The target was a heat shock 70 kDa protein 12A-like protein from Percomorphaceae.

Target sequence: MGDSYIIAIDFGTAYSGYAFSMTPKEKQIEPFLKRWGKELGLDTPKTPTCILFNEEEEFLKFGYEAKTTYTNMRGEAAREHYFFEAFKMALYGTTLNRDVMIKAANGKSMKALKIFTEALRYLKEDALETISAKTGRKFIASDFTWVLTVPAIWDPSAKQFMREAATQAVL

Starting nanobody, numbered sequentially along the chain: EVQLVESGGGLVQAGGSLRLSCAASGSISNAEEIGWYRQAPGKQRVVVASILLPRLYIYSNSVKGRFTISRDNAKNTVYLQMNSLKPEDTAVYYCWLELTPTLEYWGQGTQVTVSS

Predicted structure:
């Protein structure tokens, strides 16, 4: 029996998270659910689906950190940063493609595909870092089997959109 | 050309289990994506689960934790293990295979009926 390394990402409309399972040769199976929000006195199984970009559209933060950072901004800084929350709700009823735009809190827009790709990339990188810290070993994405959950979809374009975002995030 | 033949459907009580199989007439190891879709009465066909080869598994929220997709490349077969079945899982289940973005194949479908 060899090692089995699985990471399950739950990329939700309002909240996102991940769990991983490693089955080392010692036959110790210890599934792990990432907990979030400890720096805020919280201990939650998921973090808000929130993402923050700087004025150059570069990724800054995700989840609780994105929300906290944005909420503490004032005046011109807040108007120049791109903040998105619950951004999957903005896409319901829309045919998804590479050109769909989502409006940030500042009224400016970014491509939905970029927003979703960077959200998945964050969750991937956080998972790899967390696992490395717990095991003392370095890992890359190809060391794992990935499981992604999508909303129950009756529109094929939404599944294909998420497939593309996952591919660009190098899952 | 690839032919897909589903089996394992039937009538089952809520809470029960079924295992669907999809036998392919050709190799599935070179497919870009393989999976299962379902179509409930009066509704459009939607994804249930798929594998973007080699190692990305995608599940609909409605089946997460209850259904498991798997494959056996040596047998050219795709499986869908369905546990904790609910009446809302009642549908025709279709096997689906995508060799390239423009070349896909569908099975004829197998009926799954979950009674209360």

All structures and binding effects described here were computed, and none was measured.

The Y57I+I58M variant was predicted to bind better than the starting nanobody, and it became the current lead. Both mutations lay in CDR2, where it paired with a target strand. Ile57 kept the backbone hydrogen bonds to the target's Trp146 and Leu148 and the packing on Thr145, but lost Val147. Met58 traded the target's Val150 for Lys159, Met162 and Arg163, while binder Asn61 also stopped packing on Val150. Methionine's longer reach may have helped, though neither mutation was tried alone.

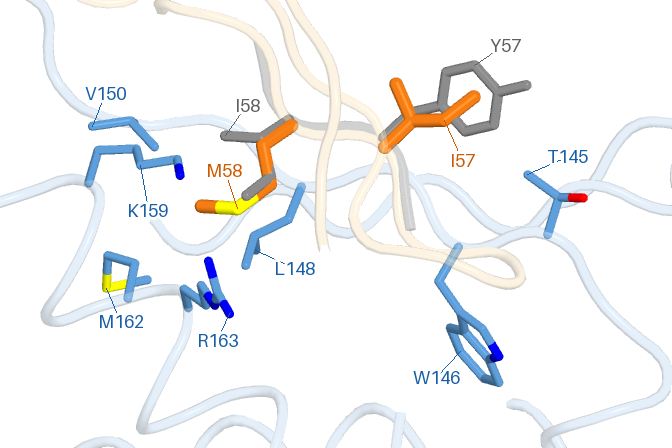
Y57I+I58M beside target Thr145, Trp146, Leu148, Val150, Lys159, Met162 and Arg163, with old side chains gray, new ones orange and target residues blue. The close-ups each come from a single predicted structure, whose polar contacts are dashed; the text follows the consensus of the predictions, so the two can differ.

W96D weakened predicted binding and was dropped. Trp96 in CDR3 had only grazed the target's Lys159, and aspartate made no lasting contact, although binder Tyr37 gained a hydrogen bond to that lysine. The contacts did not explain the loss; the large ring may have supported the nanobody's own structure.

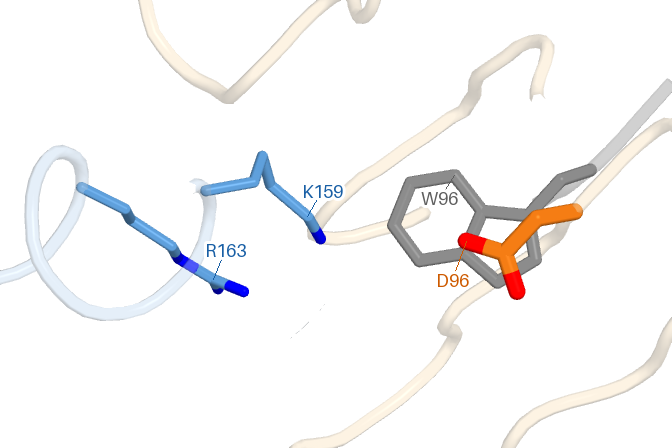
W96D near target Lys159 and Arg163.

Y59K was expected to make binding neither stronger nor weaker, so the current lead stayed. In CDR2, Lys59 preserved the backbone hydrogen bonds to the target's Leu148 and Val150. It gave up the tyrosine's packing on target Val147, but binder Ile57 picked up that contact, perhaps compensating.

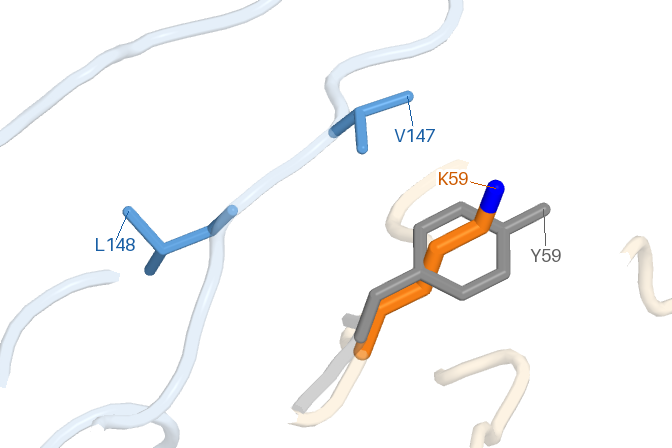
Y59K beside target Val147 and Leu148.

When S50E was introduced into the current lead, predicted binding fell sharply, and the mutation was rejected. Ser50 in CDR2 had just brushed the target's Lys159, whereas glutamate packed against it and formed a salt bridge. However, binder Val47 lost its packing on Lys159, and both Met58 and Glu98 lost their contacts with target Arg163. The larger side chain seemed to displace more than its new ion pair was worth.

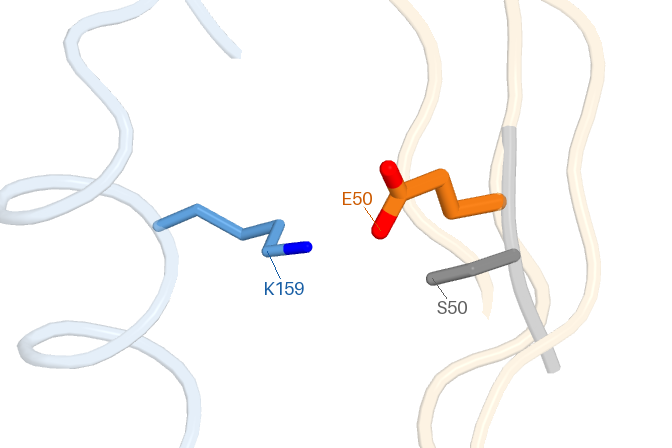
S50E beside target Lys159.

The modelled binding of L52P+R55G+Y59K was far poorer than that of the current lead, which was retained. The variant could not be placed reliably on the target. In CDR2, Leu52 had packed on the target's Arg163, and Arg55 had paired backbones with Trp146. Since Y59K alone was tolerated, suspicion fell on the rigid proline, the flexible glycine or the combination, any of which could have reshaped the loop.

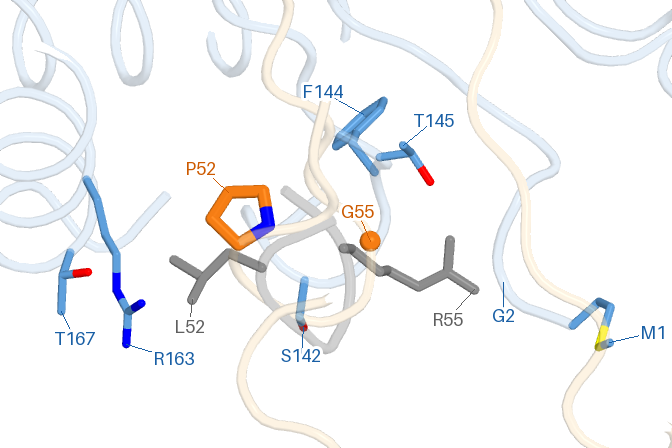
L52P and R55G laid onto the earlier design's pose, near target Ser142, Phe144, Thr145, Arg163 and Thr167.

Y59H came out as probably a looser binder than the current lead and was set aside. Histidine kept the packing on the target's Val147 and both backbone hydrogen bonds, and binder Ile57 gained a Val147 contact too. These contacts offered no reason for the decline, especially as lysine had been tolerated without touching Val147.

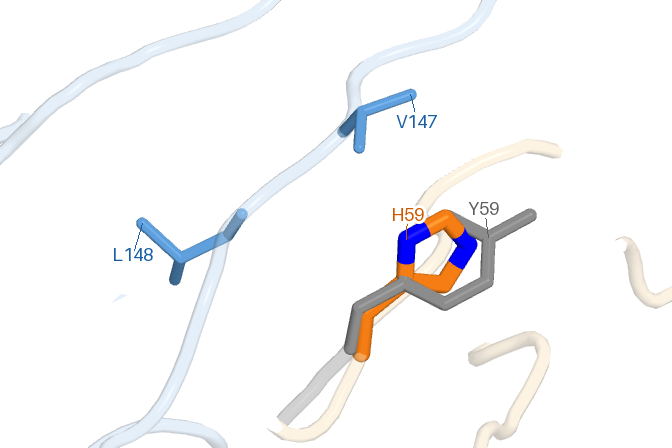
Y59H beside target Val147 and Leu148.

The S50D+Y59P variant looked like a much worse binder in the prediction, had no dependable pose and was discarded. Proline lacks the backbone NH that position 59 presumably donated when pairing with the target strand. Aspartate also placed an acid near target Lys159, where glutamate had fared badly. Either could have been responsible.

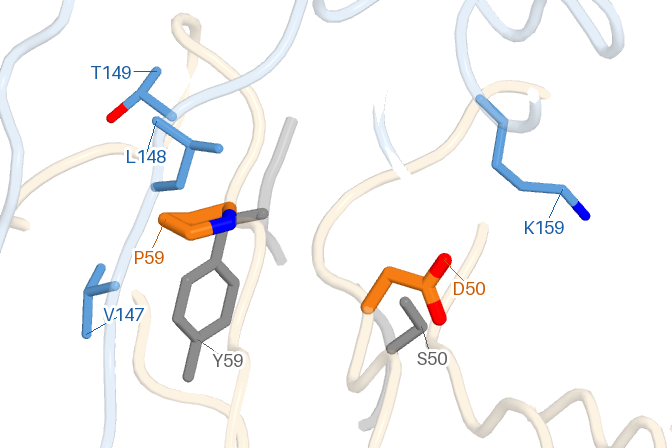
S50D+Y59P near target Val147, Leu148, Thr149 and Lys159.

M58T+E98Y greatly weakened predicted binding, leaving the current lead in place. No convincing complex emerged. Threonine was probably too short to reproduce Met58's packing on the target's Lys159, Met162 and Arg163, while tyrosine removed the CDR3 charge that had paired with Arg163. Their separate costs were unknown.

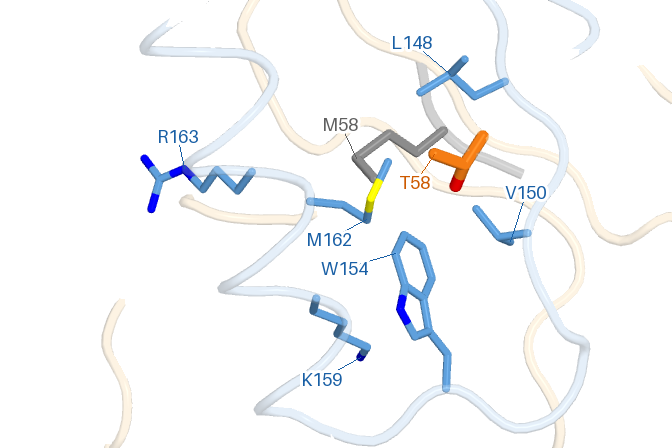
M58T near target Leu148, Val150, Trp154, Lys159, Met162 and Arg163.

E98Q was expected to make binding weaker and was not kept. Glutamine is close to glutamate in size but neutral, and the salt bridge to the target's Arg163 disappeared with no steady contact replacing it. This suggested that the negative charge itself mattered at binder position 98.

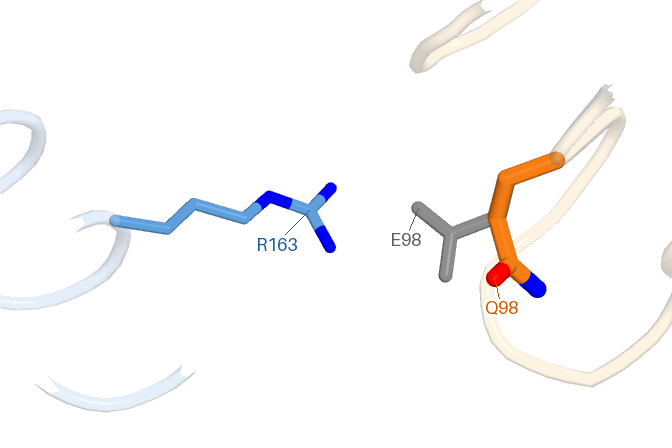
E98Q near target Arg163.

With E33Y+S50Y+R55H added to the current lead, computed binding dropped steeply, and the design was abandoned. Its position on the target was uncertain. The mutations removed the salt bridges from Glu33 in CDR1 to target Lys159 and Arg163, put a bulky ring in place of Ser50, and altered a residue whose backbone paired with target Trp146. Lost charge and crowding were both plausible causes.

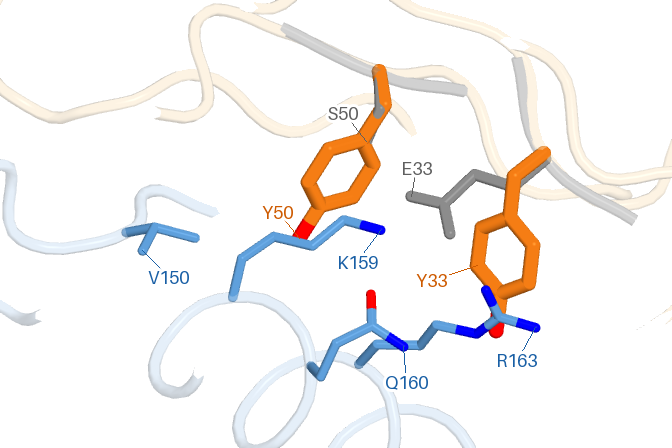
E33Y and S50Y laid onto the earlier design's pose, near target Val150, Lys159, Gln160 and Arg163.

The modelled binding of E32L+L52Y+P54G surpassed that of the current lead, and all three mutations were carried forward. Leu32 in CDR1 only skimmed the target's Arg163, as the glutamate had in the preceding lead. Tyr52 took over the leucine's packing on Arg163, and CDR2 position 54 still made no steady contact. The gains appeared elsewhere: binder Glu33 packed on target Lys159, while binder Arg55 and Asn61 hydrogen-bonded to the backbones of target Leu171 and Ala152, respectively. The loop may have settled more favorably, but no single mutation could be credited.

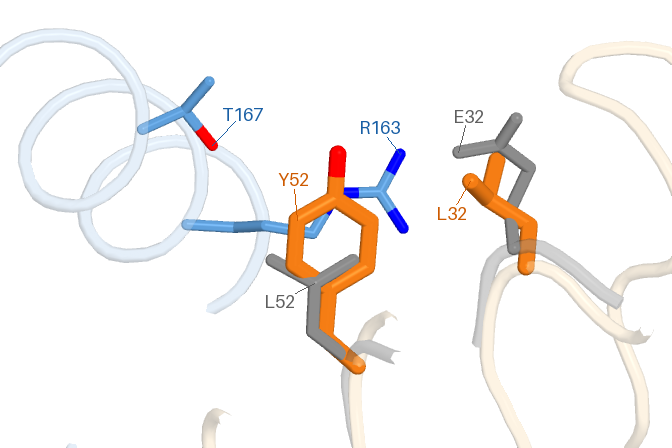
E32L and L52Y near target Arg163 and Thr167.

S50W+Y52F+R55F was flagged as probably far looser than the current lead and went no further. The prediction found no trustworthy binding arrangement. Tryptophan added great bulk near the target's Lys159, Phe52 removed a hydroxyl from the ring lying on Arg163, and Phe55 could not offer arginine's side-chain hydrogen bond to the Leu171 backbone. Every replacement of Ser50 had accompanied a large loss, although only S50E isolated that position.

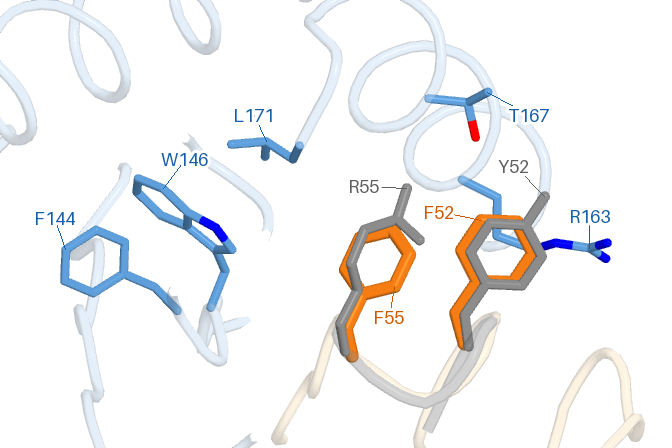
Y52F and R55F near target Phe144, Trp146, Arg163, Thr167 and Leu171.

The G54E variant looked like neither a better nor a worse binder in the model, so Gly54 stayed. Neither residue engaged the target steadily. The result suggested that this CDR2 position had room for a side chain and did not depend on glycine's flexibility.

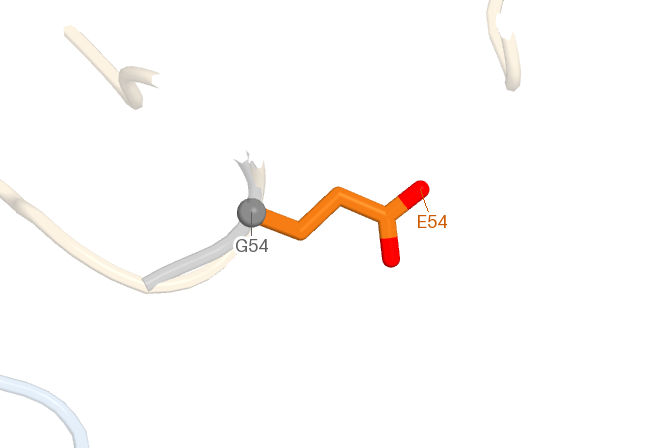
G54E, with no target residue close enough to be drawn.

L56I strengthened predicted binding and joined the current lead. Leu56 in CDR2 had packed on the target's Trp146 and Leu148, whereas isoleucine packed on Leu171. Binder Met58 now reached Leu148, and binder Tyr52 gained a hydrogen bond to target Thr167. Isoleucine's β-branched shape suits an extended backbone and may have helped its neighbors fit.

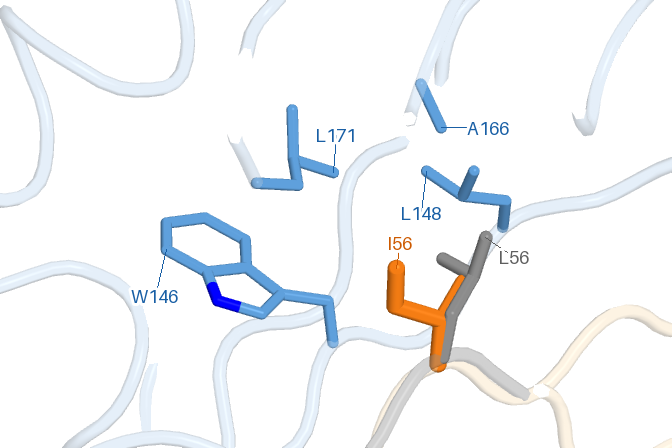
L56I among target Trp146, Leu148, Ala166 and Leu171.

Y59E was expected to make binding much weaker and was rejected. Glutamate retained the packing on the target's Val147 and the backbone bonds to Leu148 and Val150. Elsewhere, binder Ile56 gained packing on target Leu148, and binder Asn61 shifted from Pro151 to Thr149 and Ala152. Binder Glu33 and Gln44 lost their packing on target Lys159 and Pro156, respectively. These shifts did not clearly account for so large a drop. A negative charge may have been unwelcome where lysine was tolerated, though that would not explain the histidine result.

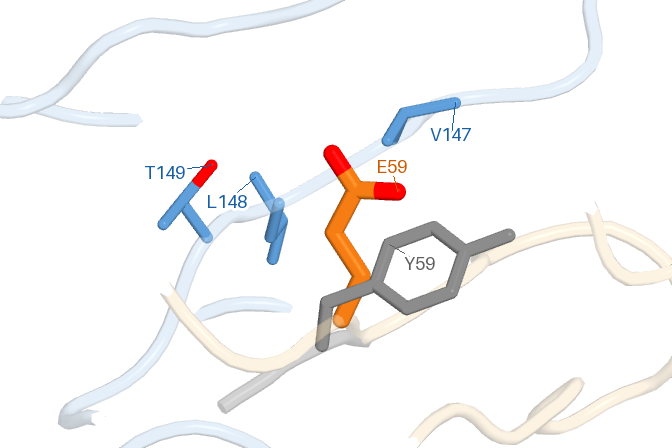
Y59E beside target Val147, Leu148 and Thr149.

The best design overall carried E32L+L52Y+P54G+L56I+Y57I+I58M. It was predicted to bind far better than the starting nanobody, with a confidently modelled interface.

Final sequence: EVQLVESGGGLVQAGGSLRLSCAASGSISNALEIGWYRQAPGKQRVVVASIYLGRIIMYSNSVKGRFTISRDNAKNTVYLQMNSLKPEDTAVYYCWLELTPTLEYWGQGTQVTVSS

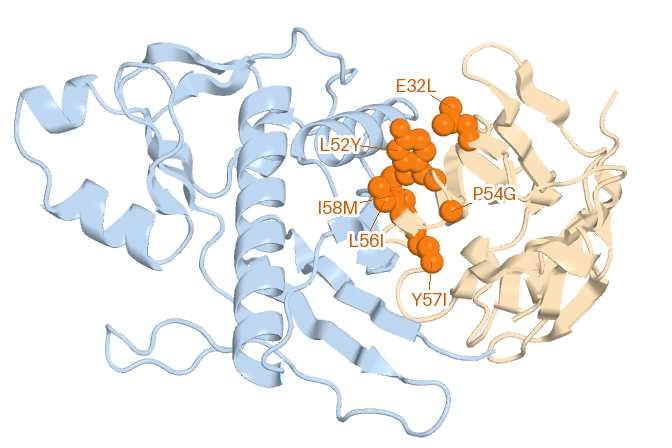
The whole final complex, with the target pale blue, the binder pale orange and side chains that differ from the start as orange spheres.

The predictions favored a binder that paired its backbone with the target's Trp146, Leu148 and Val150, here through Arg55, Ile57, Tyr59 and Asn61. Hydrophobic side chains suited the middle of that stretch: isoleucines at 56 and 57, and a long methionine at 58 spanning target Leu148, Lys159 and Arg163. Binder Tyr52 supplied a ring against Arg163 and a hydrogen bond to Thr167, while the Arg55 side chain reached the Leu171 backbone.

The target's basic helix residues were matched by binder acids, Glu33 for Lys159 and Arg163 and Glu98 for Arg163, with direct evidence only for Glu98. In the framework, Lys64 paired with target Asp10, and Gln44 and Val47 packed on target Pro156 and Lys159, although these positions were never varied.

The predictions also favored keeping a small serine at binder position 50, tryptophan at 96, and tyrosine or lysine at 59, while position 54 accepted either glycine or glutamate. They argued against histidine or glutamate at 59, neutralizing Glu98, and adding a salt bridge at the expense of existing contacts. Proline at 52 or 59 and replacements of Arg55 also looked risky, though these were tried only in combination.